# Redesigning a Nanobody Interface on a Lipocalin-Like Protein

## The site and the starting interface

The target was a lipocalin-like domain-containing protein from Roseivirga, and the binder was a nanobody, whose three variable loops are called CDR1, CDR2 and CDR3. Both chains were numbered sequentially.

Target sequence: MKKSIYLLLLISFASCRNTDHLSPLDLVGTWQNTALNVDINSVNDTDSMSTLVVAPGEWEKVLSIKPIKTTYWTDGTFASVYIGLDGKELGREKGKWSISNDSLILVSNNYRNAYRVTFSKDQARFVSLLDWDQDGSRDDLYDGWQKKVN

Starting binder sequence: QVQLVESGGGLVQAGGSLRLSCAASGANVNLLRVTWFRQAPGKEREFVAAVLTVLDITTYLPSVKGRFTISRDNAKNTVYLQMSSLKPEDTAVYYCGGKIFPPSQSRDDYNYWGQGTQVTVSS

Predicted starting complex, target first:
């Protein structure tokens, strides 16, 4: 009797566990940036750091462009489209995506970035260490949010 | 259609100063990562300085650090490279390159290039 109740609780916790495995099915589609935090380390070759913060609803005000649209296709390609505040296309980024060791790998021209992606409803959080200040070190913490667009 | 136009190059004696300009059109300079490169005859293009304009964070080639300063004027939609204590080895064509600021990506190819401006430092 008591062992059965304990076993059911353990099974329920295991069954309700939120898995962190990245699935192509969750990624495929079109996404739009909503928020961003970038912690930039080693500013001007010092121990100083700076933080870029784009709060929800602040994208256009802070970055002077519309939220970026990124589409992931089933054939392993992606594209990001950059649109100015006047509605004109400013540019595109294209490349390949894949999943390796539970990370999203983006490859375009001469770069390769790896992201930890977690999903919650129609939102996704992308986390990576990048070289945002071009000091040669991948020590800048990117933490970005996107929503899936219909 | 982002366009970048360099200006301000010229001939200067060693120890002198120049200010280069990179005027942007078709996009607000705040959305760009703007980088100065240079290319001397017979050499590969090399990085000189960059500014992450939204935070005004700068990065320099070690050999120019302390002599060159990258800055911006948002009202003129322009990025500057102030060069001082110039040496003959600074002689090159200087280019500005621009990349639309992509928060999810770094170590990018540059999408936009100016035509370049010649800097000649005589001994």
């Amino acid at each position: 009797m008591k062992k059965s109740i304990y076993l059911l609780l353990l099974i329920s916790f295991a069954s309700c566990r939120n898995t962190d495995h990245l699935s192509p099915l969750d990624l495929v589609g079109t996404w739009q940036n909503t928020a961003l935090n970038v912690d930039i380390n080693s500013v001007n070759d010092t121990d100083s750091m700076s933080t870029l913060v784009v709060a929800p609803g602040e994208w256009e005000k802070v970055l002077s462009i519309k939220p970026i649209k990124t589409t992931y296709w089933t054939d392993g390609t992606f594209a990001s489209v950059y649109i100015g505040l006047d509605g004109k296309e400013l540019g595109r980024e294209k490349g390949k995506w894949s999943i390796s060791n539970d990370s999203l790998i983006l490859v375009s021209n001469n770069y390769r970035n790896a992201y930890r992606v977690t999903f919650s409803k129609d939102q996704a959080r992308f986390v990576s260490l990048l070289d945002w200040d071009q000091d040669g070190s991948r020590d800048d913490l990117y933490d970005g949010w996107q929503k899936k667009v219909n | 259609q982002v366009q970048l136009v360099e200006s301000g190059g010229g001939l200067v004696q060693a120890g002198g100063s120049l200010r280069l300009s990179c005027a942007a059109s078709g996009a607000n300079v705040n959305l760009l990562r703007v980088t100065w490169f240079r290319q001397a005859p017979g050499k590969e293009r090399e990085f000189v300085a960059a500014v992450l304009t939204v935070l005004d964070i700068t990065t320099y080639l070690p050999s120019v650090k302390g002599r060159f300063t990258i800055s911006r004027d948002n009202a003129k939609n322009t990025v500057y490279l102030q060069m001082s204590s110039l040496k003959p080895e600074d002689t090159a064509v200087y280019y500005c390159g621009g990349k639309i600021f992509p928060p999810s990506q770094s170590r990018d190819d540059y999408n936009y290039w100016g035509q370049g401006t010649q800097v000649t430092v005589s001994s």

Every structure and every shift in binding described here was computed, not measured.

The target site combined two kinds of surface. One was hydrophobic, with Ile40, Leu52, Leu63, Ile65 and Leu90 beside the aromatic residues Tyr82 and Trp132. The other was a polar, largely acidic rim that included Asp131, Asp133, Gln134 and Asp135. In the starting model, the binder's Ile100 and Phe101 (CDR3) covered hydrophobic residues, while its Arg33 (CDR1) and Thr59 (CDR2) bonded to the backbone of the Trp132–Asp133 stretch.

Each step below was tried on the best design so far, called the baseline. Try to guess each outcome before reading on.

## The acidic rim and the CDR2 tip

Step 1 was the edit Arg107 to Thr in CDR3. The binder's Arg107 had formed a salt bridge with the target's Asp131. In summary, this was predicted to be a neutral change, and the baseline kept Arg107. Thr107 made only slight contact with the target's Tyr111. Exposed salt bridges can contribute little, because both partners must give up water, which may be why the loss cost so little.

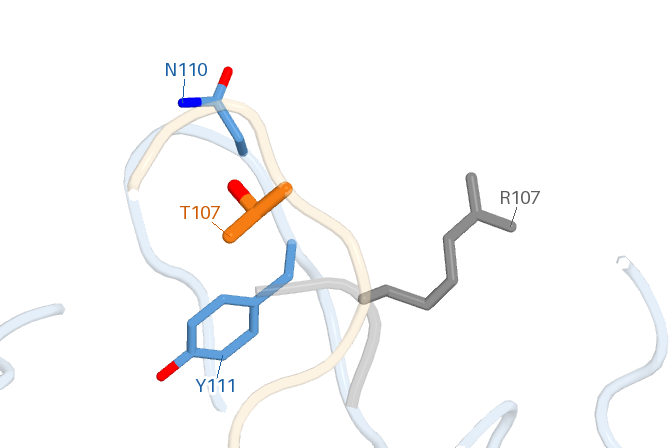
Close-up of the Arg107 to Thr edit, with the old binder laid onto the new pose: old side chain gray, new one orange, and target residues Asn110 and Tyr111 blue. The close-ups each come from a single predicted structure, whose polar contacts are dashed; a bond that most other predictions lack is treated as absent in the text.

Step 2 paired Leu55 to Gly in CDR2 with Ser106 to Ala in CDR3. Leu55 had rested against the target's Leu52, and Ser106 had made slight contact with Tyr111. The predicted affinity showed a loss, so neither edit was kept. Neither new residue could be placed reliably in the model. Glycine has no side chain with which to cover Leu52, a plausible cost, though the two edits were never separated.

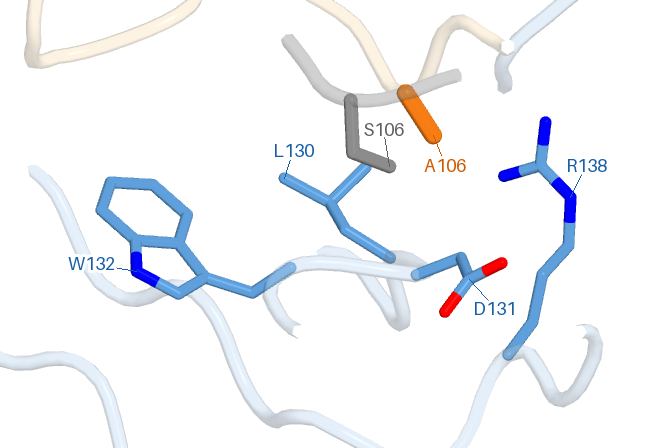
Close-up of the Ser106 to Ala edit, with target residues Leu130, Asp131, Trp132 and Arg138.

Step 3 was the edit Val54 to Ile in CDR2, where Val54 had touched the target's Leu52. In this variant, the interaction with the target was predicted to be strengthened, and Ile54 entered the baseline. Ile54 touched both Leu52 and Val62. A slightly larger hydrophobic side chain may suit this hydrophobic patch, but contacts elsewhere shifted too: Thr58 gained a backbone hydrogen bond to Asn44, and Phe101 lost its contact with Leu52.

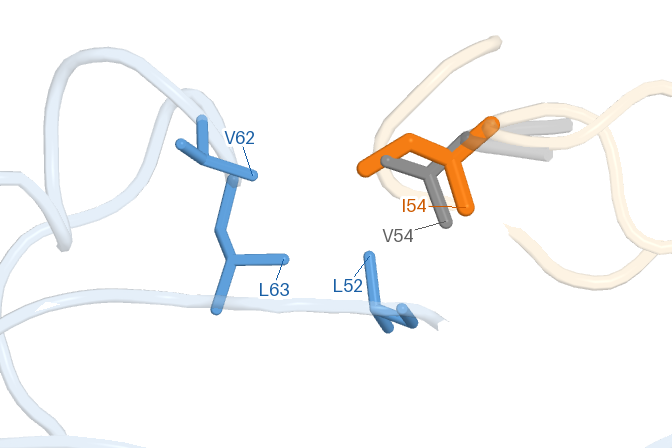
Close-up of the Val54 to Ile edit, with target residues Leu52, Val62 and Leu63.

## The Tyr82–Leu90 pocket and its surroundings

Step 4 paired Ile100 to Lys with Ser104 to Asn, both in CDR3. Ile100 had nestled against the target's Tyr82 and Leu90, and Ser104 had touched Tyr111. The pair was flagged as probably much looser than the baseline, which stayed unchanged. Neither new side chain settled into a reliable position. Lysine's charge is poorly suited to a hydrophobic pocket, a likely reason, although the share owed to Asn104 is unknown.

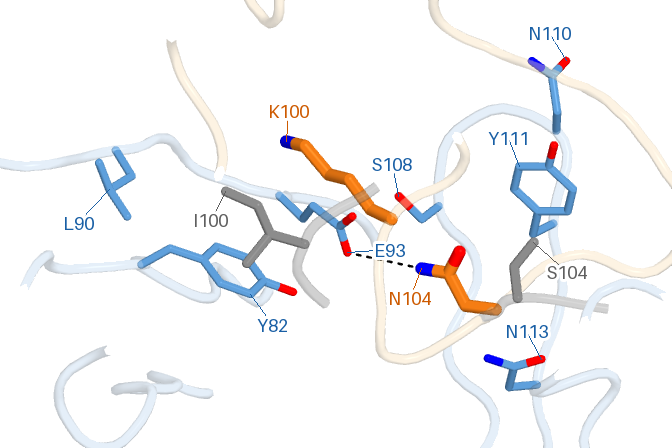
Close-up of the Ser104 to Asn and Ile100 to Lys edits, with target residues including Tyr82, Leu90, Glu93 and Tyr111.

Step 5 paired Leu31 to Ala in CDR1 with Pro103 to Gly in CDR3. Leu31 had touched the target's Ile65, and Pro103 had leaned on Trp132. On this binder, the pair was predicted to bind the target more tightly, and both edits entered the baseline. Ala31 now met Ser64, while Gly103 made only faint contacts, Trp132 and Tyr142 among them. These smaller contacts do not explain the gain, and it cannot be assigned to either edit.

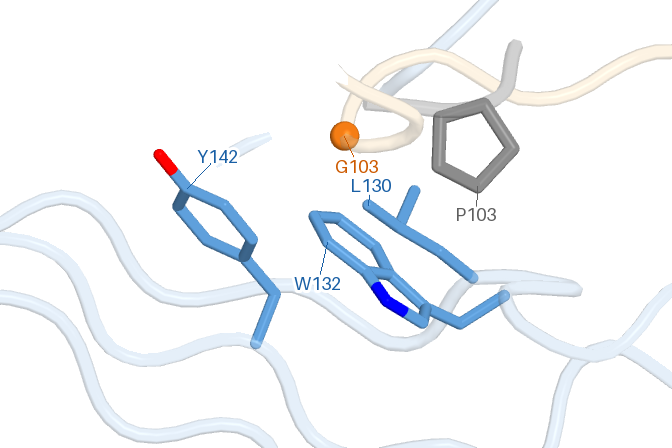
Close-up of the Pro103 to Gly edit, with the old binder laid onto the new pose and target residues Leu130, Trp132 and Tyr142.

Step 6 paired Ile57 to Leu in CDR2 with Pro102 to Lys in CDR3. Ile57 had covered the target's Ile40 and Val43, and Pro102 had touched Trp132. Carrying both edits, the complex was predicted to be far less stable than the baseline, which was retained. Leu57 kept the same two contacts. Lys102 reached Tyr82 and Glu93, but Thr58 lost its bond to Asn44, and Thr59 its contacts with Gln134 and Asp135. Placing a charge near Tyr82 and Trp132 may have been costly, though the pair was not separated.

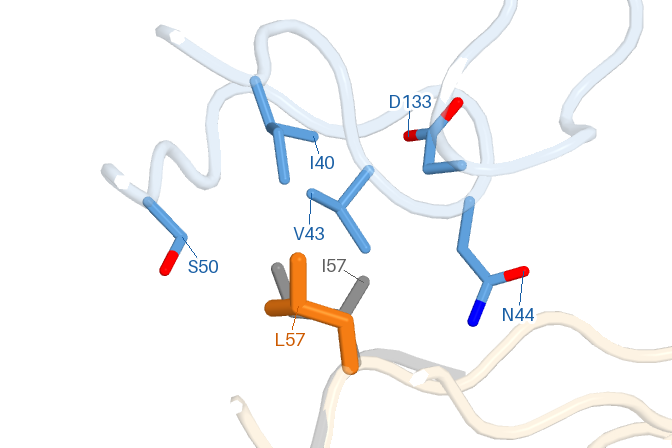
Close-up of the Ile57 to Leu edit, with target residues Ile40, Val43, Asn44, Ser50 and Asp133.

## Around Val62, Gln134 and Tyr111

Step 7 was the edit Ile54 to Val in CDR2, reversing step 3 in the newer background. Ile54 had been touching the target's Leu52. In summary, a neutral change was predicted, and Ile54 stayed. Val54 touched Leu52 and Val62. The two side chains are both hydrophobic and close in size, which fits the result and tempers any strong preference for isoleucine.

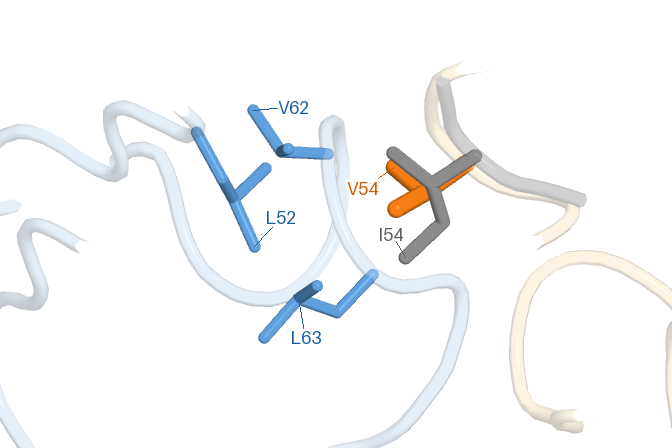
Close-up of the Ile54 to Val edit, with target residues Leu52, Val62 and Leu63.

Step 8 paired Asn28 to Asp in CDR1 with Arg107 to Ala in CDR3. Asn28 had touched the target's Ser64, and Arg107's side chain had bonded to the backbone of Gln134. The predicted affinity was at parity, and neither edit was kept. Asp28 still met Ser64, whereas Ala107 held no steady contact. A new hydrogen bond from the binder's Thr35 to Gln134 may have offset the missing arginine.

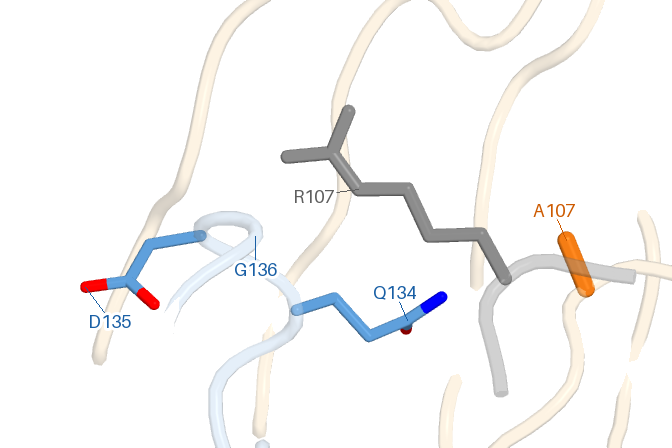
Close-up of the Arg107 to Ala edit, with target residues Gln134, Asp135 and Gly136.

Step 9 paired Asn30 to Thr in CDR1 with Ile100 to Arg in CDR3. Asn30 had only grazed the target's Leu63 and Ser64, while Ile100 had filled the space beside Tyr82 and Leu90. In this variant, the interaction was predicted to be greatly weakened, so the baseline stood. Neither new side chain could be placed with confidence. Arginine, like lysine in step 4, brought charge to a hydrophobic pocket, the likelier problem, but Thr30 came with it.

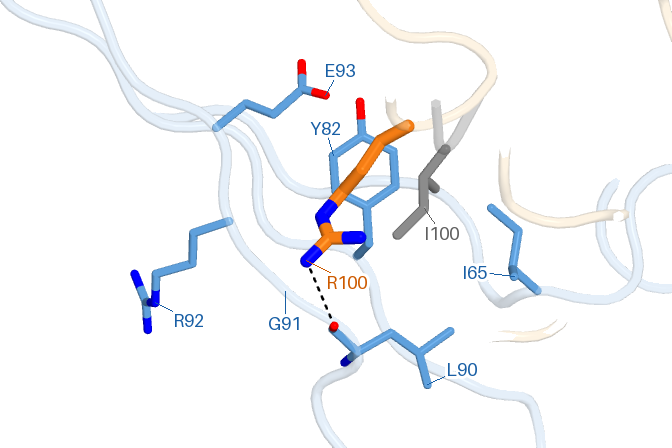
Close-up of the Ile100 to Arg edit, with target residues including Ile65, Tyr82, Leu90 and Glu93.

Step 10 was the edit Ser106 to His in CDR3. Ser106's side chain had bonded to the backbone of the target's Asn110, and the residue had also touched Tyr111. The variant was flagged as probably indistinguishable from the baseline, which kept Ser106. His106 lost the hydrogen bond but still met Tyr111. Its aromatic ring may have made up for the lost bond.

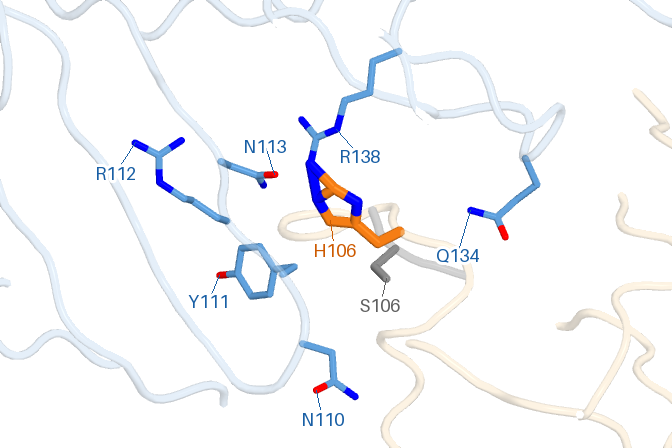
Close-up of the Ser106 to His edit, with target residues including Asn110, Tyr111, Gln134 and Arg138.

## The CDR2 face and Asp133

Step 11 paired Leu52 to Val with Ile54 to Asn, both in CDR2. The binder's Leu52 had touched the target's Trp132, and Ile54 had touched the target's own Leu52. On this binder, the pair was predicted to bind more tightly, and both edits entered the baseline. Val52 met Trp132 and Asp133, and Asn54's side chain bonded to the backbone of Val62. That new polar bond may have helped, but the edits were not tested apart here.

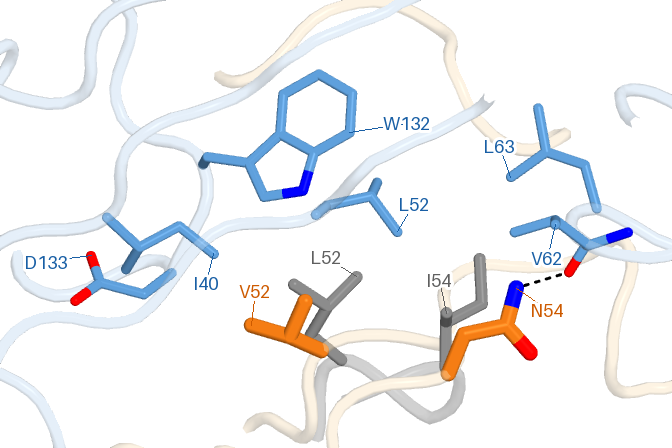
Close-up of the Ile54 to Asn and Leu52 to Val edits, with target residues including Leu52, Val62, Trp132 and Asp133.

Step 12 combined Thr53 to Pro and Ile57 to His in CDR2 with Gln105 to Ala in CDR3. Thr53 had no steady contact, Ile57 had covered the target's Ile40 and Val43, and Gln105 had touched Trp132. Carrying all three, the complex was predicted to be more stable than the baseline, and all three were kept. His57 hydrogen-bonded to Ser50 and Asp133 while still touching Ile40. Pro53 remained without steady contact, and Ala105 still met Trp132. Histidine's polar ring suits this mixed surface, a possible source of the gain, though the credit remains shared.

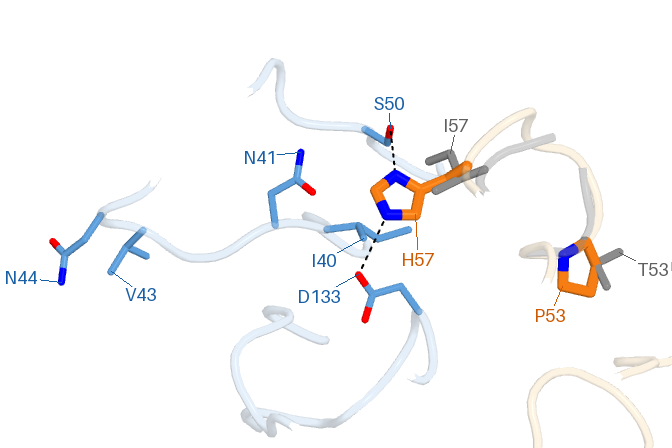
Close-up of the Ile57 to His and Thr53 to Pro edits, with target residues including Ile40, Val43, Ser50 and Asp133.

Step 13 combined Ala31 to Pro in CDR1, Val52 to Asp in CDR2 and Arg107 to Asn in CDR3. Ala31 had touched the target's Ile65, Val52 had met Ile40 and Asp133, and Arg107 had bonded to the backbone of Gln134. In summary, a severe setback was predicted, and none was kept. The whole pose shifted: Asp52 and Asn107 made only slight contacts, and the binder's Lys99 lost its salt bridge with Glu93. Asp52 put negative charge near Asp133, a plausible source of repulsion, but three edits came together.

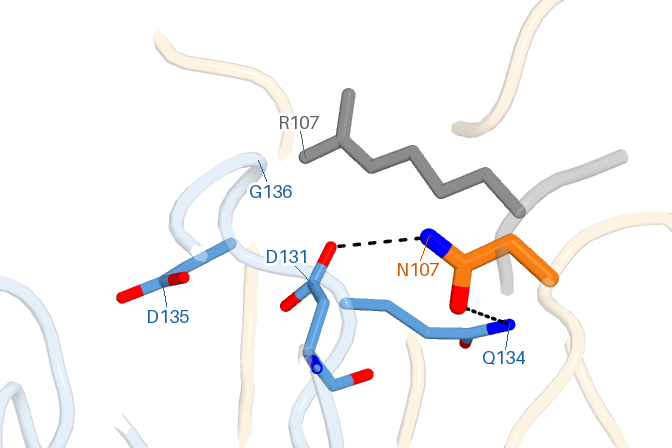
Close-up of the Arg107 to Asn edit, with target residues Asp131, Gln134, Asp135 and Gly136.

## Trp132 and the surfaces beside it

Step 14 was the edit Ala105 to Leu in CDR3, where Ala105 had rested against the target's Trp132. The predicted affinity showed a loss, and Ala105 stayed. Leu105 touched the same tryptophan, so the contacts do not explain the result. Its extra bulk may have fitted poorly.

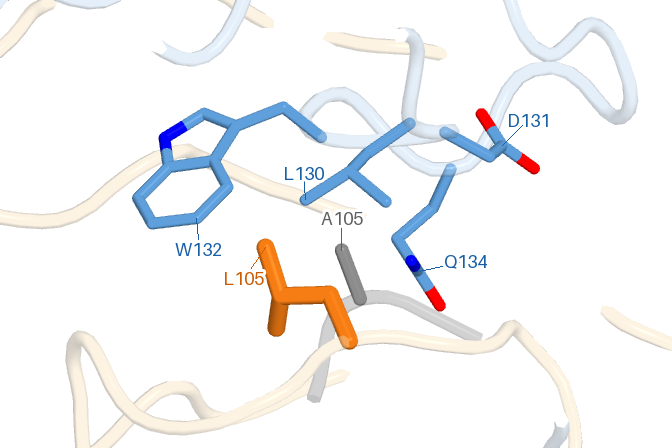
Close-up of the Ala105 to Leu edit, with target residues Leu130, Asp131, Trp132 and Gln134.

Step 15 combined Ala31 to Thr in CDR1, Ala50 to Asn in CDR2 and Asp109 to Ser in CDR3. Ala31 had touched the target's Ile65, Ala50 had touched Gln134, and Asp109 had met Tyr111 while lying close to the like-charged Glu93. In this variant, the interaction was predicted to be weakened, and the baseline stood. Yet Thr31 and Asn50 both gained hydrogen bonds to the target's backbone, and Ser109 removed the like charge. The contacts leave this loss unexplained.

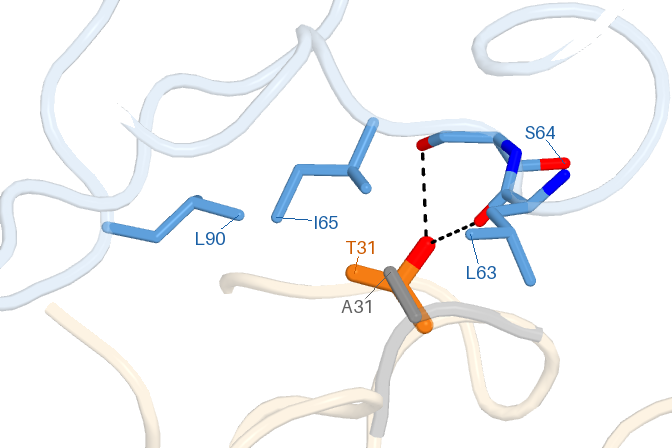
Close-up of the Ala31 to Thr edit, with target residues Leu63, Ser64, Ile65 and Leu90.

Step 16 was the edit Tyr110 to Glu in CDR3. Tyr110 had both hydrogen-bonded to the target's Gln134 and lain against it. The variant was flagged as probably indistinguishable from the baseline, which kept Tyr110. Glu110 preserved the hydrogen bond, which may be why the lost aromatic ring mattered little.

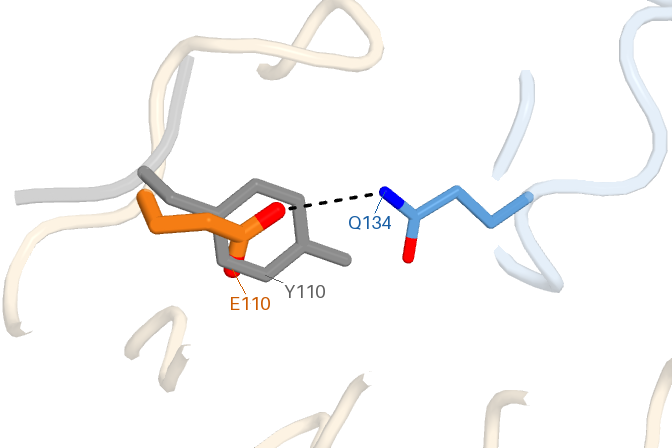
Close-up of the Tyr110 to Glu edit, with target residue Gln134.

Step 17 paired Phe101 to Leu with Asp109 to Ser, both in CDR3. Phe101 had spanned the target's Leu52, Leu63 and Trp132, and Asp109 had met Tyr111 near Glu93. On this binder, the pair was predicted to bind more loosely, and neither edit was kept. Leu101 reached only Trp132, and Ser109 touched Asn110. The smaller, non-aromatic leucine covered less of the hydrophobic surface, a likely contributor, though Ser109 may also have mattered.

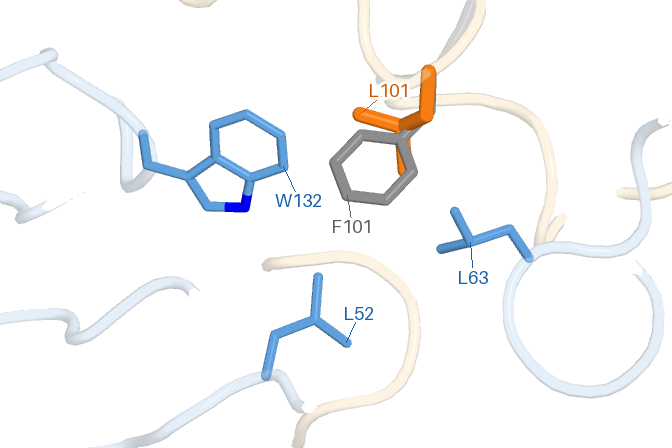
Close-up of the Phe101 to Leu edit, with target residues Leu52, Leu63 and Trp132.

Step 18 was the edit Asn54 to Val in CDR2. Asn54's side chain had bonded to the backbone of the target's Val62. Carrying Val54, the complex was predicted to be as stable as the baseline, which kept Asn54. Val54 touched Leu52 and Val62, while His57 lost its bond to Asp133. Hydrophobic contact may have stood in for the polar bond.

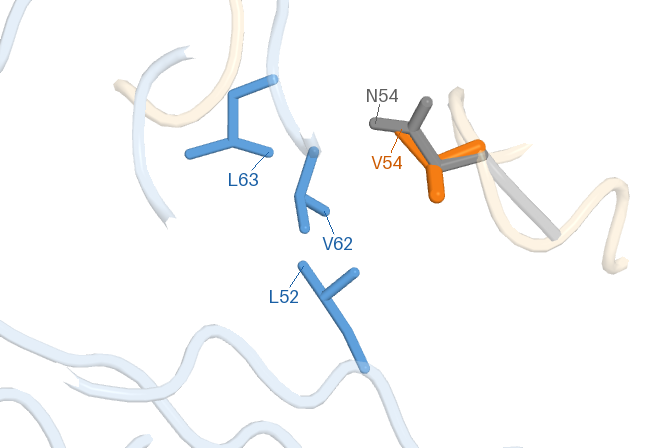
Close-up of the Asn54 to Val edit, with target residues Leu52, Val62 and Leu63.

## The whole interface

The best design was therefore the baseline after step 12, carrying Ala31, Val52, Pro53, Asn54, His57, Gly103 and Ala105. It was predicted to bind far better than the starting design.

Final binder sequence: QVQLVESGGGLVQAGGSLRLSCAASGANVNALRVTWFRQAPGKEREFVAAVVPNLDHTTYLPSVKGRFTISRDNAKNTVYLQMSSLKPEDTAVYYCGGKIFPGSASRDDYNYWGQGTQVTVSS

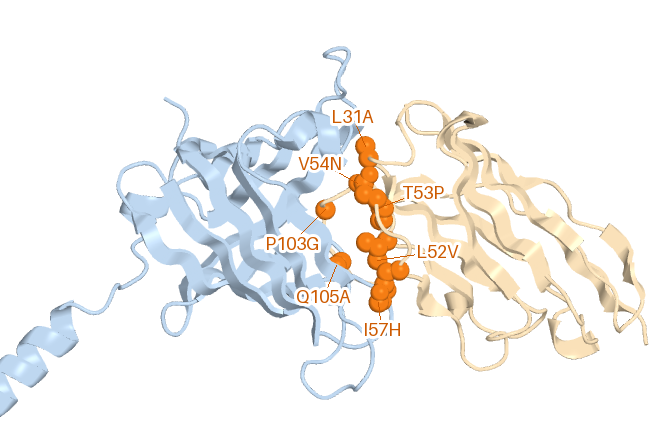
The whole final complex, with the target pale blue, the binder pale orange, and the side chains that differ from the start shown as orange spheres.

## What this target wants from a binder

The predictions favor a hydrophobic CDR3 core. Position 100 should be an uncharged, hydrophobic residue such as isoleucine against Tyr82 and Leu90; both charged replacements fell in pairs that fared far worse. Position 101 appears to want a broad aromatic side chain across Leu52, Leu63 and Trp132, though its leucine test included a second edit. Proline at 102 is the safer choice over lysine, with the same caution. Position 105 favors a small residue beside Trp132, since leucine alone was predicted to be worse.

In CDR2, histidine at 57 can serve both Ile40 and the polar pair Ser50 and Asp133, although its gain was shared. Val52 is preferable to a negative charge near Asp133, again on grouped evidence. Position 54 is tolerant: valine matched isoleucine in one background and asparagine in another.

Arg33 and Thr59 anchor the modelled binder to the backbone of Trp132 and Asp133, and Lys99 pairs with Glu93; none of these was edited directly. On the rim, Arg107 looked replaceable by threonine, and by alanine in a pair, while Tyr110 tolerated glutamate. Avoid assuming that more hydrogen bonds mean tighter binding: step 15 added several and was still predicted to be worse.